# Side-chain swaps in an antibody Fv against a haloacid dehalogenase

A helical glutamine, with a histidine close by on either side, marks the site examined here on the haloacid dehalogenase of Candidatus Saccharibacteria. The binder is an antibody Fv, numbered sequentially along its heavy and light chains. All structures and binding outcomes below are predicted by computation, and none is measured.

Target sequence: MRRLRIAVDVDDVLAENAAGVVAFSNQRWGTNLTVDDYDEHWAKMWQVDNAEVERRTAEIVSASLSAGYGHIGGALEVLEHLAQHHHLMIATSRCLQVKGDTIAWIDEHFPGIFASTAVYFSGIWDELTNDSHRATKAELMTQINADVLIDDQLKHCQAVAAHGRNALLFGDYAWNQAATLPAGVVRCTNWYEVEVAIERLASDEPA

Starting design: VH: QVQLVQSGAEVKKPGASVKVSCKASGYTFTDYDIHWVRQAPGQGLEWMGYIITRDGKAKYNEKFRGKATMTSDTSASTAYMELSSLRSDDTAVYYCARIEIYKIGFAYWGQGTTVTVSS VL: DIVMTQSPSTLSASVGDRVTITCKASQDIGFNVAWYQQKPGKAPKLLISDATDLQSGVPSRFSGSGSGTEFTLTISSLQPDDFATYFCQQSNSYPSTFGQGTKLEIK

A model of the two together, with the target as the first chain:
């Protein structure tokens, strides 16, 4: 069994992002959304005109909604163990404007698990600043020398696998359904399945 | 302050068993695995395995599978290692140890328990 | 299993000397190395983590270097308290393995 370098996503892997967004939307605007209706492209989720999307997005950002997210069950327990045998880091697509809130949220919910210097922002959404890594998740994995990505988004897991690394597709979410998964991608519907999958990868044994 | 305090020295005859204890204090016992390391007289250090204190599952160095049994008691904040079917070459000092998170290496060690197997 | 080979096995030196202990891994292990000091009748004491990172409370005369397959522990000016046995340990792969030890003796 070898020590791995494990990159972990934040939204809907550690933080209940979809649940937070749909609950805020229902409370604030009287929508009738469930987690199954969530889409990272909020215009698609709401199906309203561009002006309303911009207004709602501005309200969510100004409310610092992400600072109040709950955490995914089992994550702390499993990560406390994994951190003893592996190198852990965060690889997130969140924009740099929420970096402070993200680090504070991680320290609150996962105290002592991730060093602030091990929190990496891909910068794929930060086109105006040019201060980000300006990398896909797959490219970021190479820059930080990560062996495996844990992410709820199929597109990131597929890209990581296409670059010859391993990915764990987290959760059984409406937005990450797939009939088949490419070699190098394994679905883990909860953190206990993540722990088993990491143990297999670390032992170099076939799935 | 983190402390690991082990049970006292044992003298055993071949074929007997011995159970070494390692009592932890100064931290939440279930947050960290407890590792076991042995040192035969005049020899180097050998990693034996660890016990996952939160669920009681052990992982063994294959060399010690069947010889060593690692357990824990969360209510007592204590890890145990039992050696079965003792032989003279099981004579050693046995240490429990714990890592510091994010760091390679055992930052915390018990004082060691000398097990002597003689006829 | 990953073999860690220390050299020298025994080293005689005087107070004030600079000494170097080398550890070679049988395969690339990145920075996943620790160094320990052990005195007779005592548990090992962690000196260096992650090949280069000095443990809190360890004197600055101790330093670690290297990556991949070759690692070095250096004591820049020996003190009387430094005469002990030193071990490297890899934690890249289980079973974790130690070097055979280097006994540092007063000349």
């Amino acid at each position: 069994m070898r020590r791995l370098r494990i990159a972990v996503d934040v939204d809907d892997v550690l933080a209940e992002n979809a649940a937070g967004v749909v609950a805020f939307s229902n409370q604030r605007w009287g929508t009738n959304l469930t987690v199954d209706d969530y889409d990272e492209h909020w215009a698609k989720m709401w199906q309203v005109d561009n002006a309303e999307v911009e207004r709602r997005t501005a309200e969510i950002v100004s409310a610092s909604l992400s600072a109040g997210y709950g955490h995914i069950g089992g994550a702390l327990e499993v990560l406390e163990h994994l951190a003893q045998h592996h190198h852990l880091m965060i690889a997130t697509s969140r924009c740099l404007q929420v970096k402070g809130d993200t680090i504070a949220w991680i320290d609150e919910h996962f105290p002592g698990i991730f060093a602030s210097t091990a929190v990496y922002f891909s910068g794929i959404w930060d086109e105006l600043t040019n201060d980000s890594h300006r990398a896909t998740k797959a490219e970021l994995m190479t820059q930080i020398n990560a062996d495996v990505l844990i992410d709820d988004q199929l597109k990131h897991c597929q890209a990581v696998a296409a670059h010859g690394r391993n990915a764990l597709l987290f959760g059984d979410y409406a937005w990450n359904q797939a009939a088949t998964l490419p070699a190098g991608v394994v679905r883990c519907t909860n953190w206990y399945e993540v722990e088993v999958a990491i143990e297999r990868l670390a032992s170099d044994e076939p799935a | 302050q983190v402390q690991l305090v082990q049970s006292g020295a044992e003298v055993k005859k071949p074929g007997a068993s011995v159970k070494v204890s390692c009592k932890a204090s100064g931290y939440t016992f279930t947050d960290y695995d407890i590792h076991w390391v042995r040192q035969a007289p005049g020899q180097g250090l050998e990693w034996m395995g660890y016990i996952i204190t939160r669920d009681g599952k052990a992982k063994y160095n294959e060399k010690f599978r069947g010889k060593a049994t690692m357990t824990s008691d969360t209510s007592a904040s204590t890890a145990y290692m039992e050696l079965s079917s003792l032989r003279s070459d099981d004579t050693a000092v046995y240490y429990c140890a714990r890592i510091e998170i994010y760091k390679i290496g055992f930052a915390y060690w018990g004082q060691g328990t000398t097990v002597t197997v003689s006829s | 299993d990953i073999v860690m080979t220390q050299s020298p096995s025994t080293l005689s030196a005087s107070v004030g000397d600079r000494v170097t202990i080398t550890c070679k891994a049988s395969q690339d292990i990145g920075f996943n190395v620790a160094w320990y000091q052990q005195k007779p009748g005592k548990a090992p004491k962690l000196l260096i983590s992650d090949a280069t990172d000095l443990q809190s409370g360890v004197p600055s005369r101790f330093s670690g270097s290297g990556s991949g397959t070759e690692f070095t522990l250096t004591i820049s000016s020996l003190q009387p308290d430094d005469f002990a046995t030193y071990f490297c340990q890899q934690s890249n792969s289980y079973p974790s393995t130690f070097g055979q030890g280097t006994k540092l003796e007063i000349k």

Each mutant is made from, and compared with, the best design so far, called the parent.

## Light N32D

Light N32, in CDR-L1, hydrogen-bonds to target H87. The swap to aspartate is expected to raise affinity for the target greatly, and the mutant becomes the parent. Light D32 keeps the bond and also packs against H87, while heavy Y32 eases away from target Q84. A carboxylate is probably a stronger acceptor for the histidine than the neutral amide.

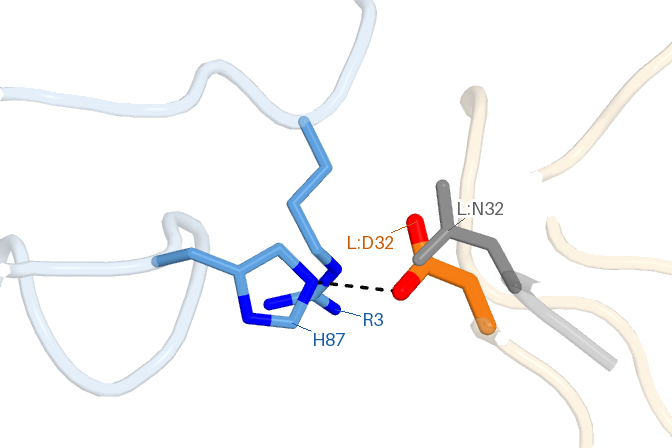
Light N32D beside target R3 and H87, with the old side chain gray, the new one orange and target residues blue. These views use one predicted model apiece and draw its polar contacts as dashes; a bond that most other predictions lack is treated as absent in the text.

## Heavy D33S + light S91F

Heavy D33, in CDR-H1, hydrogen-bonds to target H81 and H85 and has a backbone bond with Q84. Light S91, in CDR-L3, has a backbone bond with target R3. This mutant's engagement with the target likely fades sharply. No reliable pose emerges. Serine may be too short to bridge the histidines, or phenylalanine may crowd R3.

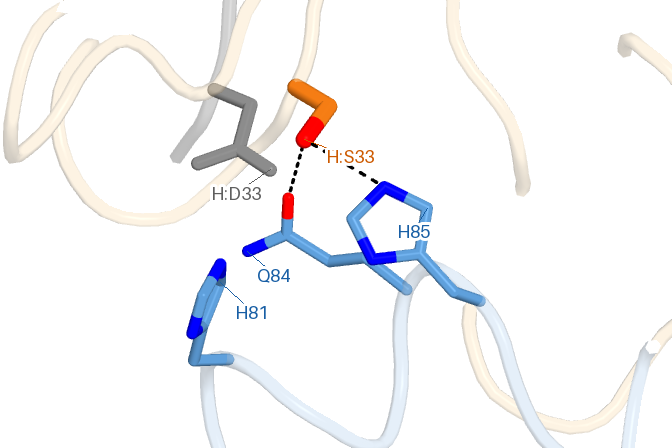
Heavy D33S with target H81, Q84 and H85.

## Heavy Y102K + light S91Y

Heavy Y102, in CDR-H3, rests on the target loop at G112 and I113, and light S91 bonds to target R3. The predicted binding call is weaker than for the parent. Heavy K102 retains only G112, light Y91 lies against R3 without the backbone bond, and heavy I104 gains contact with target Q84. A bulky ring displacing that bond could explain the decline, though the lysine may contribute.

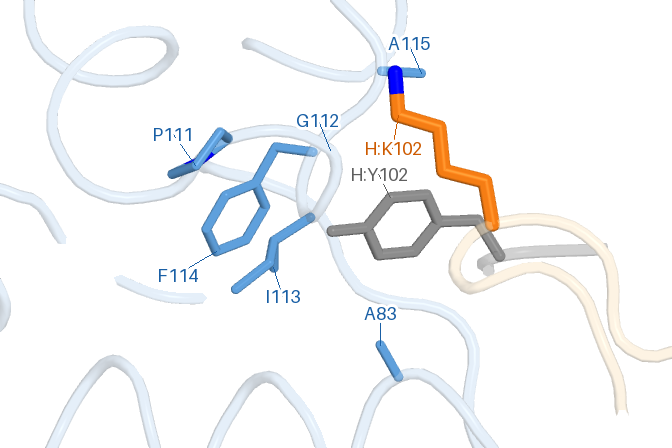
Heavy Y102K with target A83 and the stretch from P111 to A115.

## Heavy Y32H + light Y94F

Heavy Y32 only grazes target Q84. Light Y94, in CDR-L3, pairs backbones with target M1, packs against M1 and H85, and hydrogen-bonds to H85. In this mutant, modelled recognition of the target is far poorer than in the parent. Heavy H32 still grazes Q84, whereas light F94 holds M1 but loses H85 altogether. The missing hydroxyl is the likelier cause, although neither swap is tested alone.

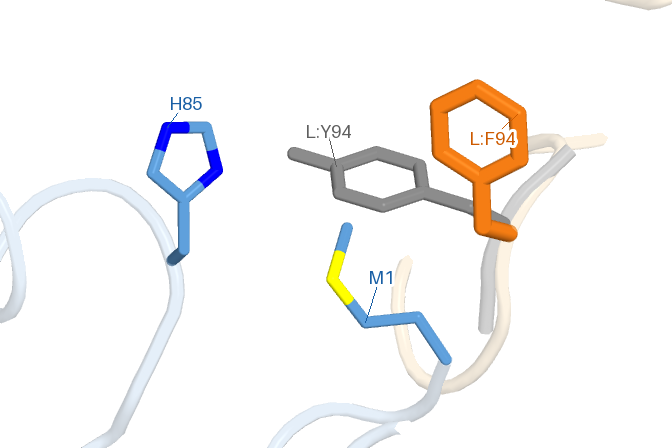
Light Y94F with target M1 and H85.

## Heavy Y50Q

Heavy Y50, in CDR-H2, lies against target H85 and is changed to glutamine. The predicted outcome for binding is a steep decline. The complex cannot be placed with confidence, which suggests that a flexible amide is no substitute for a broad aromatic surface beside this histidine.

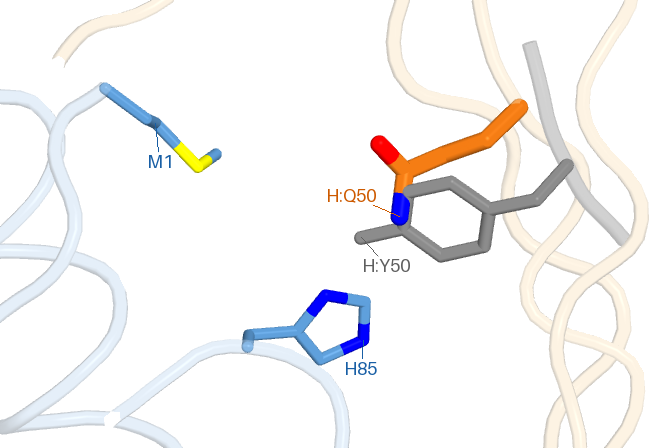
Heavy Y50Q with target M1 and H85.

## Heavy Y32N + heavy I99L

Heavy Y32 skims target Q84, and heavy I99, in CDR-H3, packs against it. The mutant behaves in prediction as a compromised binder. Heavy N32 and L99 touch Q84 much as their predecessors do, so the contacts do not explain the loss.

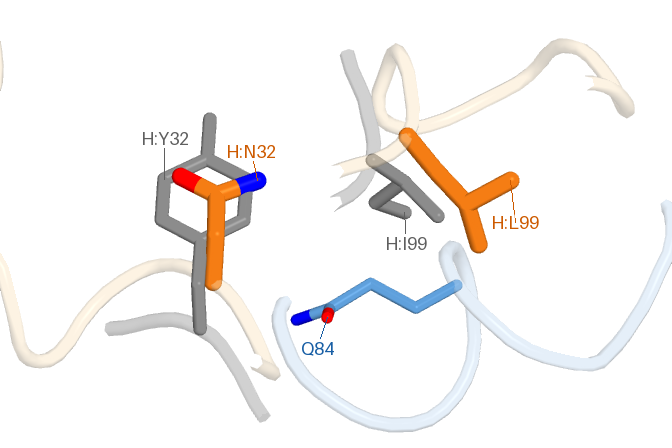
Heavy Y32N + heavy I99L with target Q84.

## Heavy Y32F + heavy I101L

In the parent, heavy Y32 and I101 make only glancing contact with target Q84 and G112, respectively. These swaps are expected to leave affinity intact, and the parent is retained. Heavy F32 settles against Q84, and heavy L101 against target A83 and I113, but the added packing brings no evident benefit.

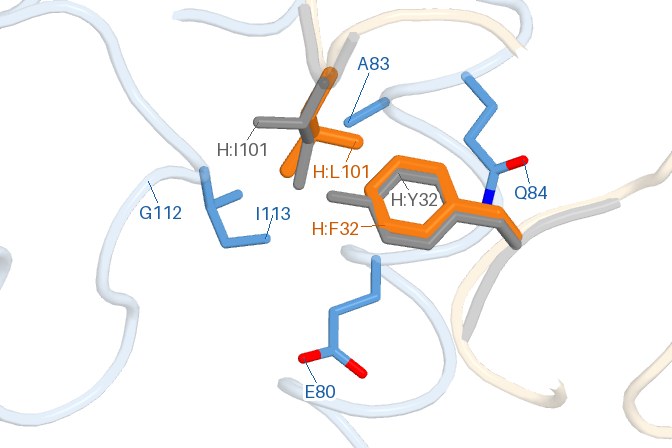
Heavy Y32F + heavy I101L with target E80, A83, Q84, G112 and I113.

## Heavy D55T

Heavy D55, in CDR-H2, has no lasting contact with the target. With threonine here, engagement likely remains steady, and the parent stays. Heavy T55 also finds no partner, which is presumably why removing the charge matters little.

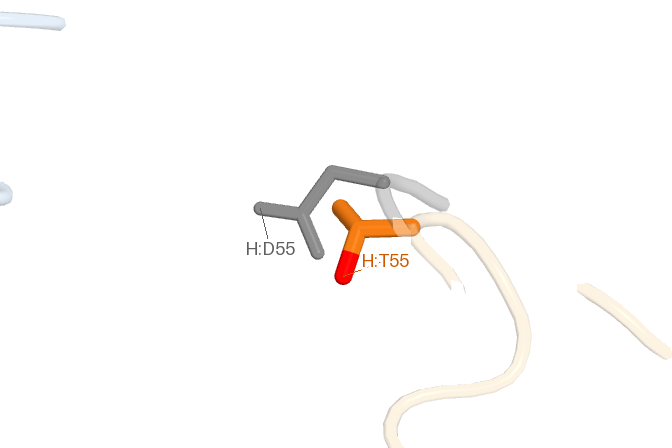
Heavy D55T, with no target residue near enough to draw.

## Heavy D55T + heavy Y102P

Heavy D55 stands clear of the target, while heavy Y102 covers target G112 and I113. The computed binding call improves on the parent, and both swaps carry forward. Heavy T55 remains unengaged, and heavy P102 merely brushes target A83, G112 and I113. Elsewhere, heavy Y32 and I101 now pack against target Q84, and light S91 adds a hydrogen bond to target R3. Because D55T alone is neutral, proline probably drives the gain, perhaps by shaping CDR-H3 so that nearby residues seat better.

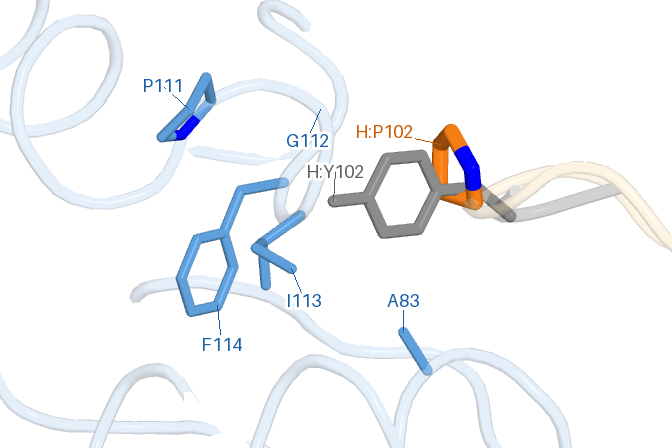
Heavy Y102P with target A83 and the stretch from P111 to F114.

## Heavy D33N + light N92E

Heavy D33 bridges target H81 and H85, and light N92 pairs backbones with target R3. Predicted recognition is much poorer in this mutant than in the parent. As with the earlier mutant lacking heavy D33, no dependable pose is found. The histidines may need a carboxylate, though both mutants carry a light-chain swap that could share the blame.

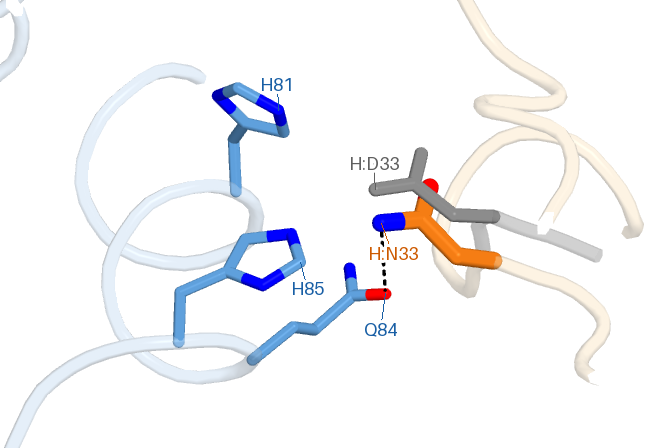
Heavy D33N with target H81, Q84 and H85.

## Heavy R54W + heavy I101Y

Heavy R54, in CDR-H2, packs and forms a salt bridge with target E77, while heavy I101 sits on target A83 and Q84. With both changed to aromatics, the computed outcome is a decline in binding. Heavy W54 only skims target H81 and E195, and heavy D33 loses its bond to H81. Heavy Y101 spreads across target E80, A83, Q84, G112 and I113, but this wider packing apparently fails to repay the lost polar contacts.

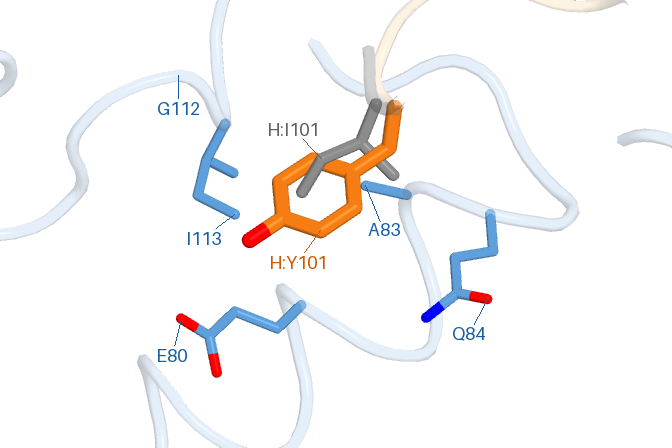
Heavy I101Y with target E80, A83, Q84, G112 and I113.

## Light F31D

Light F31, in CDR-L1, makes no persistent target contact. The aspartate mutant is modelled as a binder equivalent to the parent and is not kept. Light D31 is likewise unengaged, suggesting a tolerant position, and new packing of heavy R54 against target H81 makes no apparent difference.

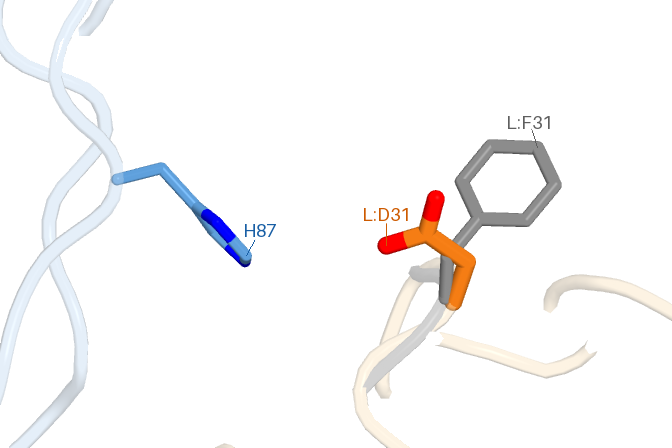
Light F31D with target H87.

## Heavy I99V + light F31K

Heavy I99 lies against target Q84, and light F31 has no stable partner. Together the swaps are expected to raise affinity, and this mutant becomes the parent. Heavy V99 still meets Q84 and light K31 stays free, so the contacts leave the gain unexplained. Valine keeps the β-branching that leucine lacks and may fit more comfortably, but neither swap can be credited alone.

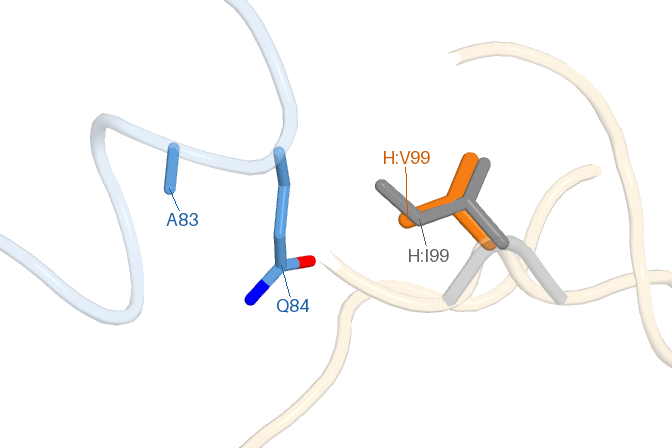
Heavy I99V with target A83 and Q84.

## Heavy I101L

Heavy I101 now packs against target E80, A83 and Q84. The leucine mutant's engagement likely fades. Heavy L101 keeps A83 and Q84 but lets go of E80. The same swap is neutral alongside heavy Y32F in an earlier parent, so the shape of isoleucine may matter only once it is seated on the helix.

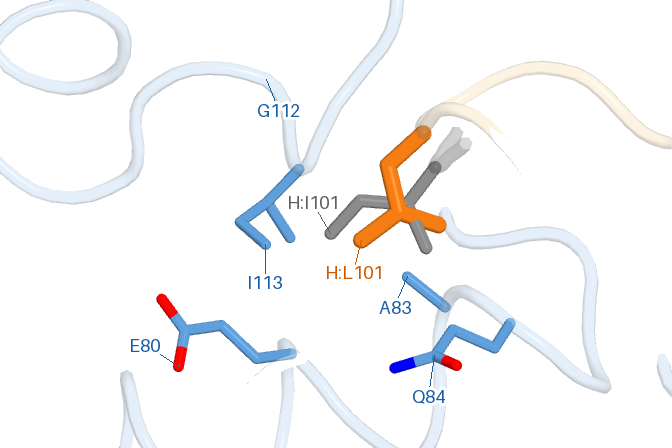
Heavy I101L with target E80, A83, Q84, G112 and I113.

## Heavy I52T

Heavy I52, in CDR-H2, rests on target H81. With threonine, the predicted binding call is unchanged, and the parent stands. Heavy T52 scarcely reaches H81, which suggests that this packing contributes little.

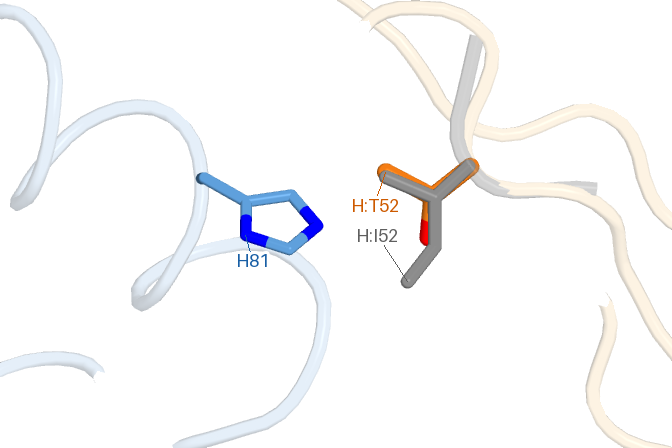
Heavy I52T with target H81.

## Light N32D + light F31K + heavy D55T + heavy I99V + heavy Y102P

The best design of the series carries these five swaps. It has a confidently modelled interface and is predicted to bind far better than the start.

Final design: VH: QVQLVQSGAEVKKPGASVKVSCKASGYTFTDYDIHWVRQAPGQGLEWMGYIITRTGKAKYNEKFRGKATMTSDTSASTAYMELSSLRSDDTAVYYCARVEIPKIGFAYWGQGTTVTVSS VL: DIVMTQSPSTLSASVGDRVTITCKASQDIGKDVAWYQQKPGKAPKLLISDATDLQSGVPSRFSGSGSGTEFTLTISSLQPDDFATYFCQQSNSYPSTFGQGTKLEIK

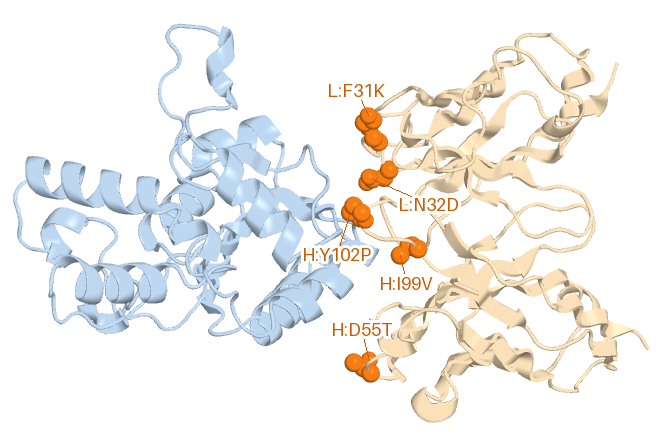
The whole final complex, with the target pale blue, the binder pale orange and side chains that differ from the start as orange spheres.

The predictions favor a binder that meets the target's histidines with carboxylates and tyrosines: light D32 at H87, heavy D33 between H81 and H85, and heavy Y50 and light Y94, hydroxyl included, against H85. Around target Q84 they favor compact, β-branched side chains at heavy 99 and 101, with proline at heavy 102. The target's N-terminus is held through backbone bonds from light S91, N92 and Y94. In the final model, basic residues meet its acids, with heavy R54 at E77 and heavy K57 and K59 at E199.

Heavy 52, heavy 55 and light 31 tolerate the swaps tried. The predictions disfavor mutants that remove a partner of target H85, put a large ring at light 91 or trade the salt bridge to target E77 for aromatic bulk, although most of that evidence comes from paired swaps.